The target is the fibronectin type-III domain of human protein phosphatase 1 regulatory subunit 29. Its site spans several beta strands and neighboring loops, which present a mix of hydrophobic, polar and charged side chains to the binder, an antibody Fv.

Target sequence: DASAGPAIKLHHVTFTSATLVVIIPHPYSKMYILVQYNNSYFSDVMTLKNKKEIVTLDKLRAHTEYTFCVTSLRNSRRFNHTCLTFTT

Starting design: VH: QVQLVQSGAEVKKPGSSVKVSCKASGYDIEFEFLNWVRQAPGQGLEYLGIIYSLFGVINYNEKFKGRVTITADKSTSTAYMELSSLRSEDTAVYYCARTSNGGFTPEGVLDVWGQGTMVTVSS VL: DVVMTQSPLSLPVTLGQPASISCRSSQSLLKRRVGTLLYWFQQRPGQSPRRLIYQASNRDSGVPDRFSGSGSGTDFTLKISRVEAEDVGVYYCMQALKLPYTFGQGTKLEIK

Structure prediction before any mutation:
């Protein structure tokens, strides 16, 4: 499915952290991450090891809405991104 | 070699629109933030907005919201800034500038700039 | 919006002498665990801006070591230990704590 992106499941949220499970439909060489809150953005790129990746966000502000977005590439093919919003 | 090359100077009449292009080479604009900044003659720098097309993120300076549209074309590695309802005070050099964010560190903020595009608004 | 105030706005300097430019922000630019989100740019005559200093005190690659940045919280300084002819231009501080990013008014450095 050319429109399919990674699936995200929110596993655990505390006042200052979140654990997200990212399920990737195909083996990939890189995973791109964007995290947003208010007018701030943070990004990362990770080399993929598994079709299921666990991402832990720590040192988050309490009672704050965050949006976690992820996409991935394989052999220059980019899949659609997926976002999940949560509140600490 | 990372480079941002902008379209040429424009002369426009009040009330019209201008669309400035910014072509990235040495990297793919889809994967980094791109900022737009302007500078009126003899004046300081003024921030217009930012796009991160990989995730569909766009943020505009409220001063210009409603008149500024920022877009990107990933197939040509080119970003665009369009300013509508032009006024004489919009006469300025318009810059695109990259923010590279290869991690949760802000060391990439506005690290590469285009050469600038002069837009002159006169009757 | 975060207000950035530079002084002086005009800075004539004799070649080989030091120069110092102040920048003050309307709120602290320290972001916990990230650092201080203050940036310095140089704009030579007829050129686009060039980043000199990121996160208050870190020189960019290729920037001469006569340039240094310091400060924290709301008060920041850019120093040039020995001004050279190529340093002529306008210097801007900028905050990147919050969008929209905002710049100081600029300091025009000229050789006497």
């Amino acid at each position: 499915d050319a429109s399919a992106g990674p699936a995200i499941k929110l596993h655990h949220v505390t006042f200052t952290s979140a654990t997200l499970v990212v399920i990737i439909p195909h083996p990939y060489s890189k995973m791109y991450i964007l995290v947003q809150y208010n007018n701030s953005y943070f990004s990362d790129v990770m080399t993929l090891k598994n079709k299921k990746e666990i991402v832990t966000l720590d040192k988050l502000r309490a009672h704050t809405e965050y949006t976690f977005c992820v996409t991935s590439l394989r052999n220059s093919r980019r899949f659609n991104h997926t976002c999940l919003t949560f509140t600490t | 070699q990372v480079q941002l090359v902008q379209s040429g100077a424009e002369v426009k009449k009040p009330g019209s629109s201008v669309k400035v292009s910014c072509k990235a080479s040495g990297y793919d604009i889809e994967f980094e933030f791109l900022n737009w900044v302007r500078q009126a003659p003899g004046q300081g720098l003024e921030y217009l907005g930012i796009i991160y097309s990989l995730f569909g993120v766009i943020n505009y300076n409220e001063k210009f919201k409603g008149r500024v549209t920022i877009t990107a074309d990933k197939s040509t590695s080119t970003a665009y800034m369009e300013l509508s309802s032009l006024r004489s005070e919009d006469t300025a050099v318009y810059y695109c500038a990259r923010t590279s964010n290869g991690g949760f560190t802000p060391e990439g903020v506005l690290d590469v700039w285009g050469q600038g595009t002069m837009v002159t608004v006169s009757s | 919006d975060v207000v950035m105030t530079q002084s002086p706005l005009s800075l004539p300097v004799t070649l080989g002498q030091p120069a110092s430019i102040s920048c003050r922000s309307s709120q602290s630019l320290l972001k916990r665990r990230v650092g201080t989100l203050l940036y310095w740019f140089q704009q030579r005559p007829g050129q686009s801006p060039r980043r000199l200093i990121y996160q208050a005190s870190n020189r960019d690659s290729g920037v001469p070591d006569r340039f240094s940045g310091s400060g924290s919280g709301t008060d920041f300084t850019l120093k040039i230990s020995r001004v050279e002819a190529e340093d002529v231009g306008v210097y801007y501080c900028m905050q990147a704590l919050k969008l929209p990013y905002t710049f100081g008014q600029g300091t025009k450095l000229e050789i006497k």

All structures and binding effects here are computed, and none has been tested in an experiment. Residues are numbered sequentially along each chain, and the antibody's are marked VH or VL. Each mutant is made from, and compared with, the best design so far, called the reference.

## VH 54 and 104, VL 34

What happens on changing VH leucine 54 to valine, VH phenylalanine 104 to aspartate and VL valine 34 to proline?

Result: Predicted binding is reduced. In the reference, VH Leu54 rests against target Tyr32, Thr71 and Arg78, VH Phe104 covers target Val35 and Phe42 through Asp44, and VL Val34 grazes target Phe42. Lost packing is a plausible cause, but the mutant cannot be placed reliably on the target.

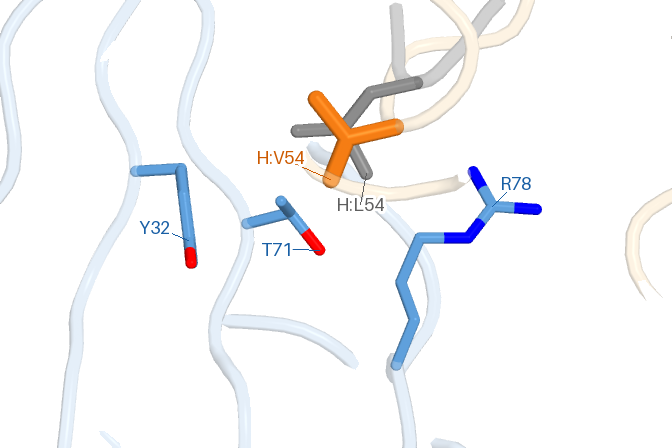
VH leucine 54 to valine, with the old side chain gray, the new one orange and target Tyr32, Thr71 and Arg78 blue. The close-ups each come from a single predicted structure, whose polar contacts are dashed; the discussion ignores those that don't recur across predictions.

## VH 33 and 104, VL 31

How about VH phenylalanine 33 to arginine, VH phenylalanine 104 to leucine and VL lysine 31 to serine?

Result: This is a poorer predicted binder. It gives up aromatic rings that meet target Tyr41 and Phe42, plus a lysine that hydrogen bonds to target Ser40. Its own binding geometry is uncertain, and no single change can be blamed.

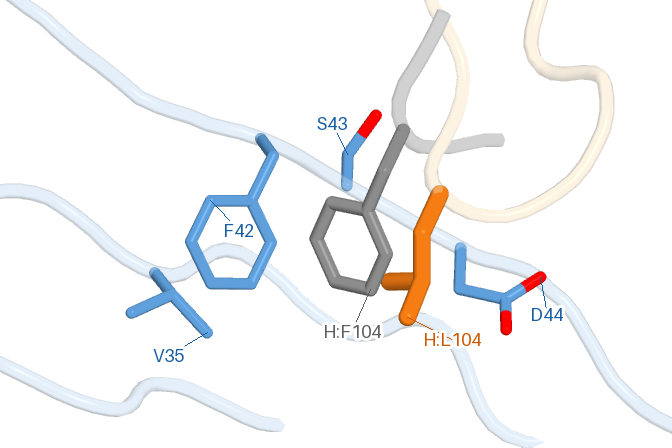
VH phenylalanine 104 to leucine, beside target Val35, Phe42, Ser43 and Asp44.

## VH 102

What does VH glycine 102 to arginine do in CDR-H3?

Result: It is predicted to improve binding, and the mutant becomes the reference. Either residue only brushes target Ser43, so direct contacts do not explain the gain. Nearby VH Phe104 now reaches target Ile33, perhaps because the loop settles differently without its flexible glycine.

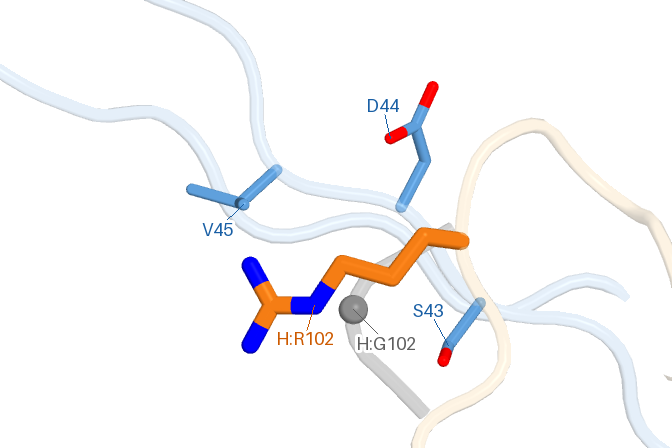
VH glycine 102 to arginine, near target Ser43, Asp44 and Val45.

## VH 31 and 101, VL 32

What follows from VH phenylalanine 31 to leucine, VH asparagine 101 to alanine and VL arginine 32 to serine?

Result: Predicted binding is improved, and all three changes carry forward. VH Leu31 keeps target Tyr32 but loses Leu73, while VH Ala101 trades packing against target Ser43 for a backbone hydrogen bond. VL position 32 still just skims target Lys59. Neighboring contacts shift too, so the credit cannot be assigned.

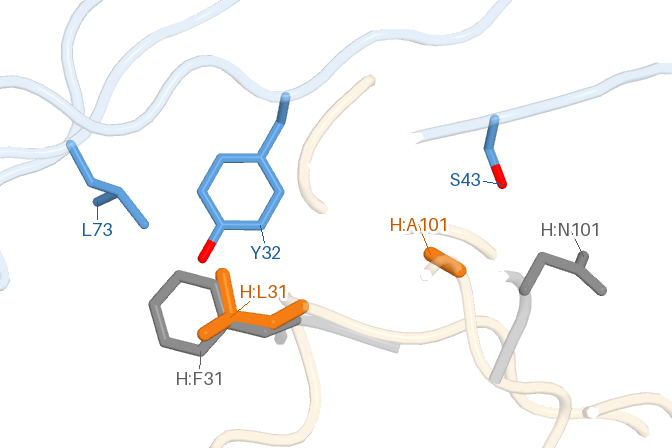
VH asparagine 101 to alanine and phenylalanine 31 to leucine, with the old binder overlaid on the new pose near target Tyr32, Ser43 and Leu73.

## VH 33, VL 33 and 99

What if we change VH phenylalanine 33 to methionine, VL arginine 33 to tyrosine and VL leucine 99 to tyrosine?

Result: The combination is predicted to impair binding. VH Met33 retains target Tyr41 but lets go of Leu34 and Ser43. VL Tyr33 loses arginine's salt bridge and hydrogen bond to target Asp58, and VL Tyr99 lies against target Asn39 and Tyr41 without the earlier backbone bond to Asn39. The new packing apparently cannot cover these losses.

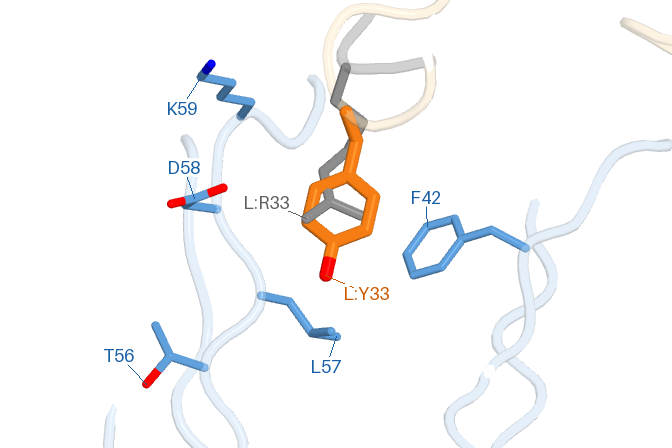
VL arginine 33 to tyrosine, beside target Phe42, Leu57, Asp58 and Lys59.

## VL 98

Does VL lysine 98 to glutamine matter in CDR-L3?

Result: The mutant is a better predicted binder and the new reference. Both side chains make only glancing contact with target Asn39. Removing a positive charge may help, though the contacts show no clear reason.

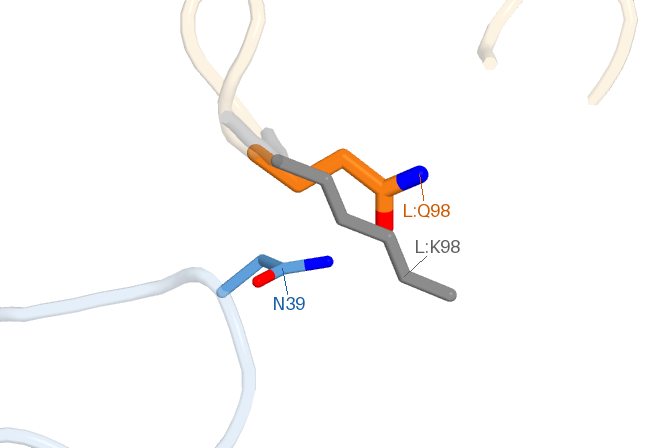
VL lysine 98 to glutamine, next to target Asn39.

## VH 101 and 103, VL 32

How do VH alanine 101 to leucine, VH glycine 103 to tyrosine and VL serine 32 to lysine fare?

Result: They are predicted to diminish binding sharply. VH Leu101 gains packing against target Tyr41, but both VH positions lose their backbone hydrogen bonds to target Asp44, and VL Lys32 finds no steady partner. The added bulk may keep CDR-H3 from lying along the strand.

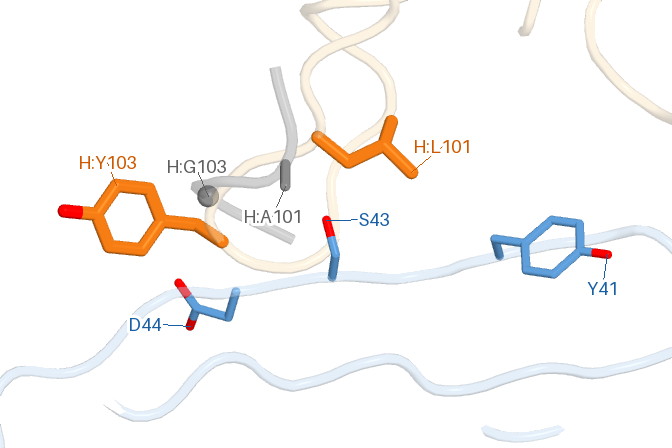
VH alanine 101 to leucine and glycine 103 to tyrosine, along target Tyr41, Ser43 and Asp44.

## VH 55

What is the effect of VH phenylalanine 55 to tyrosine in CDR-H2?

Result: Predicted binding is greatly reduced. VH Phe55 nestles among target Tyr32, Ile33, Leu34, Cys69, Val70, Thr71 and His81. The mutant yields no dependable pose, but this largely nonpolar pocket probably lacks room or a partner for the added hydroxyl.

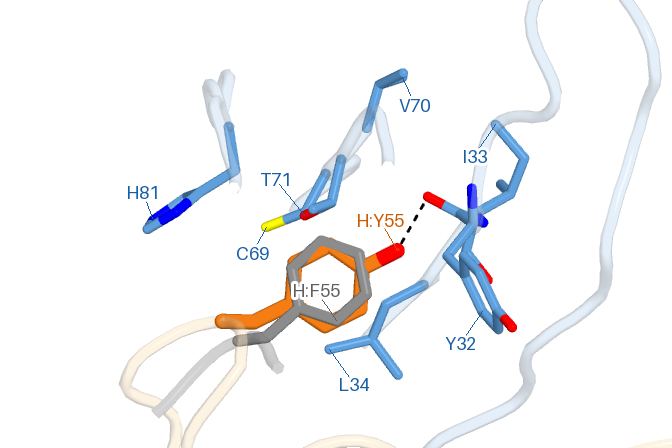
VH phenylalanine 55 to tyrosine, among target Tyr32, Leu34, Cys69, Thr71 and His81.

## VH 33, VL 31 and 32

What comes of VH phenylalanine 33 to tyrosine, VL lysine 31 to glutamate and VL serine 32 to arginine?

Result: Together they are predicted to boost binding, and the reference takes all three. VH Tyr33 keeps target Tyr41 and hydrogen bonds to Ser43. VL Glu31 exchanges lysine's hydrogen bonds to target Ser40 and Tyr41 for one to Tyr37 and a salt bridge with Arg61. VL Arg32 leans on target Lys59, which serine hardly reaches. These gains may jointly outweigh the lost backbone bonds of VH Ala101.

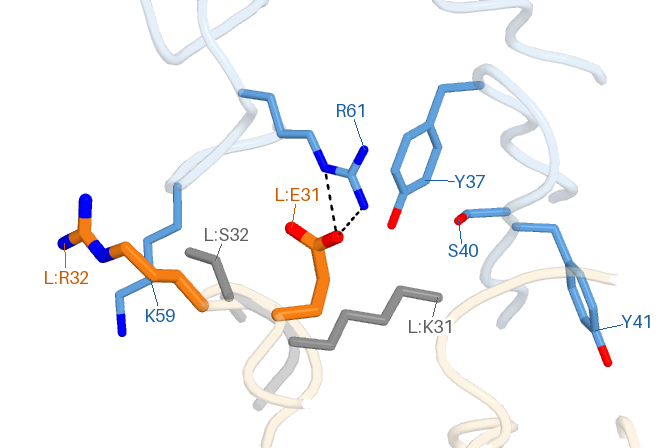
VL lysine 31 to glutamate and serine 32 to arginine, with target Tyr37, Ser40, Tyr41, Lys59 and Arg61.

## VH 55, VL 33 and 99

What about VH phenylalanine 55 to asparagine, VL arginine 33 to lysine and VL leucine 99 to glutamate?

Result: This is a far poorer predicted binder, with no trustworthy pose. Small, polar asparagine is unlikely to fill the phenylalanine's pocket. The VL changes may also disturb arginine's hold on target Asp58 and leucine's packing against target Tyr41.

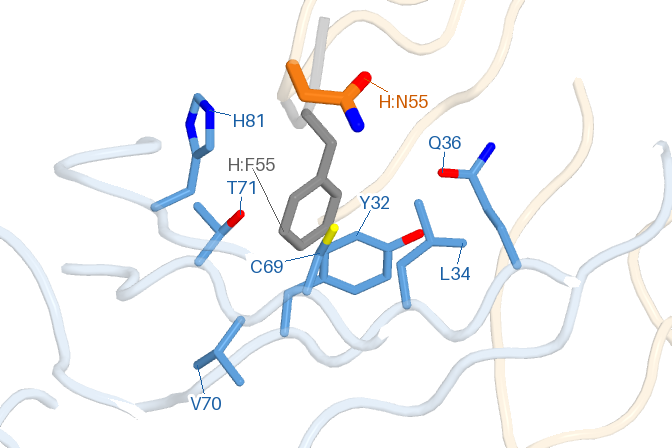
VH phenylalanine 55 to asparagine, near target Tyr32, Leu34, Gln36 and His81.

## VH 31 and 50, VL 33

How does the design respond to VH leucine 31 to tyrosine, VH isoleucine 50 to tyrosine and VL arginine 33 to isoleucine?

Result: Predicted binding is strongly reduced, and the mutant's placement is unclear. In the reference, VH Leu31 meets target Tyr32 and Leu73, and VH Ile50 grazes target Tyr41. Tyrosines could crowd those spots, while VL Ile33 cannot form arginine's salt bridge with target Asp58.

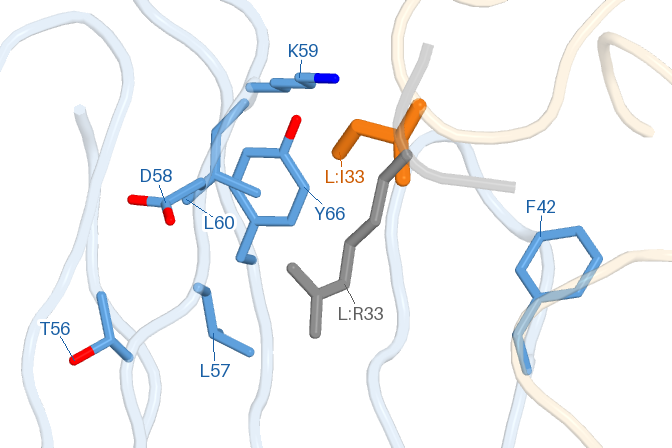
VL arginine 33 to isoleucine, beside target Phe42, Leu57, Asp58 and Lys59.

## VH 55, VL 99 and 101

What if VH phenylalanine 55 to tyrosine comes with VL leucine 99 to lysine and VL tyrosine 101 to phenylalanine?

Result: The set is predicted to impair binding severely. The VL changes remove a leucine and a hydrogen-bonding hydroxyl that both engage target Tyr41. Their cost is unknown, since no reliable complex emerges and VH Tyr55 is already damaging alone.

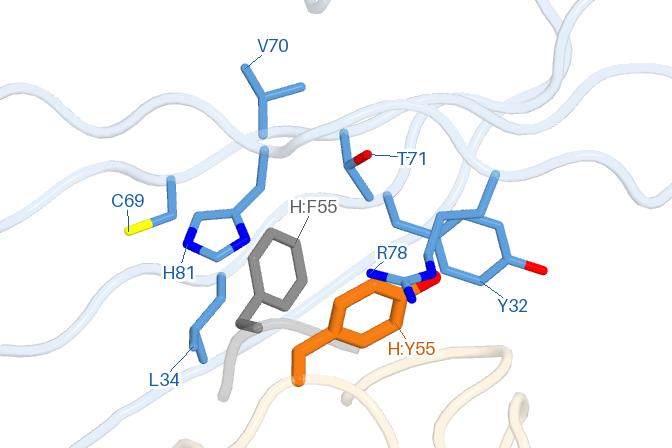
VH phenylalanine 55 to tyrosine, overlaid on the reference pose near target Tyr32, Leu34, Arg78 and His81.

## VH 55 again

What does VH phenylalanine 55 to lysine do by itself?

Result: It makes a much poorer predicted binder. There is no convincing pose to inspect, but replacing the ring beside target Leu34 and Val70 would likely sacrifice packing and bury a charge.

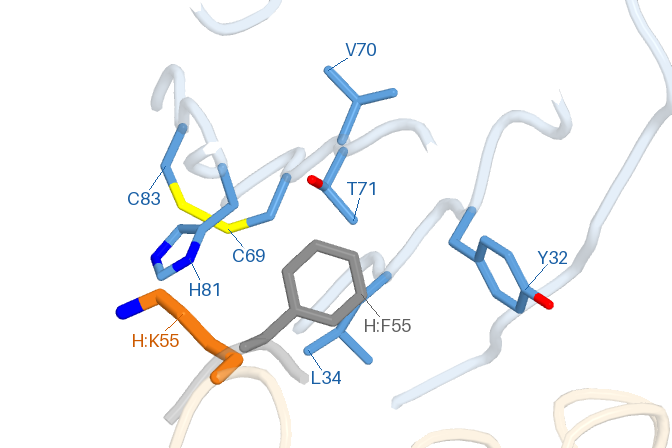
VH phenylalanine 55 to lysine, overlaid on the reference pose among target Tyr32, Leu34, Val70 and His81.

## VH 105

Does VH threonine 105 to serine make a difference?

Result: Predicted binding is essentially unchanged, and the reference keeps threonine. Serine preserves the hydrogen bonds to the backbone and side chain of target Ser43, while its packing moves from target Tyr41 to Ser43. Threonine's methyl group seems dispensable.

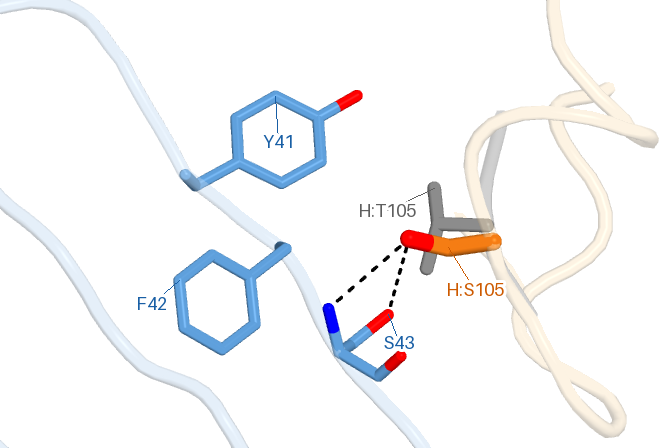
VH threonine 105 to serine, beside target Tyr41, Phe42 and Ser43.

## VH 30 and 55, VL 97

Where do VH glutamate 30 to glutamine, VH phenylalanine 55 to histidine and VL leucine 97 to threonine lead?

Result: They are predicted to diminish binding greatly, leaving the pose unresolved. VH Gln30 lacks the charge for glutamate's salt bridge with target Arg78, and histidine may be too polar for the pocket. Whether the backbone bond from VL position 97 to target Ser40 survives is unknown.

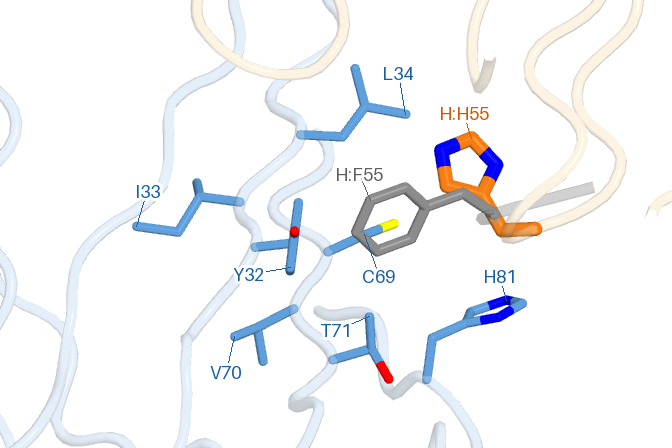
VH phenylalanine 55 to histidine, overlaid on the reference pose among target Tyr32, Leu34, Thr71 and His81.

## What this target wants

The best design overall is the ninth mutant, a far better predicted binder than the start. It differs by VH Leu31, Tyr33, Ala101 and Arg102, and VL Glu31 and Gln98.

Final design: VH: QVQLVQSGAEVKKPGSSVKVSCKASGYDIELEYLNWVRQAPGQGLEYLGIIYSLFGVINYNEKFKGRVTITADKSTSTAYMELSSLRSEDTAVYYCARTSARGFTPEGVLDVWGQGTMVTVSS VL: DVVMTQSPLSLPVTLGQPASISCRSSQSLLERRVGTLLYWFQQRPGQSPRRLIYQASNRDSGVPDRFSGSGSGTDFTLKISRVEAEDVGVYYCMQALQLPYTFGQGTKLEIK

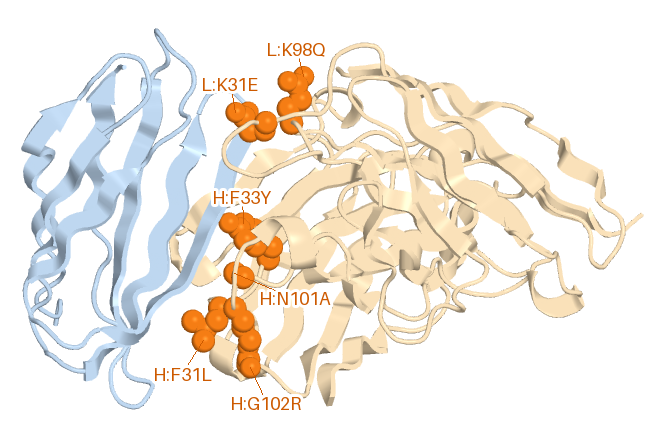
The final complex, with the target pale blue, the binder pale orange and side chains that differ from the start as orange spheres.

The predictions most clearly favor phenylalanine at VH 55, in the pocket around target Leu34 and Val70, flanked by hydrophobic packing from VH Leu31, Tyr52 and Leu54. Along target Asn39 to Ser43, they favor hydrogen bonding from VH Tyr33, threonine or serine at VH 105, VL Tyr101 and the backbone of VL Leu97 and Leu99.

The preferred design also pairs charges: VH Glu30 with target Arg78, VL Glu31 with target Arg61, and VL Arg33 with target Asp58, though none is tested alone. VH Arg102 and VL Gln98 each improve predicted binding despite little direct contact when introduced.

Above all, the predictions argue against a polar or charged replacement for VH Phe55, even tyrosine. More tentatively, because the changes come in groups, they disfavor bulky side chains at VH 101 and 103 and replacing VL Arg33 or Leu99.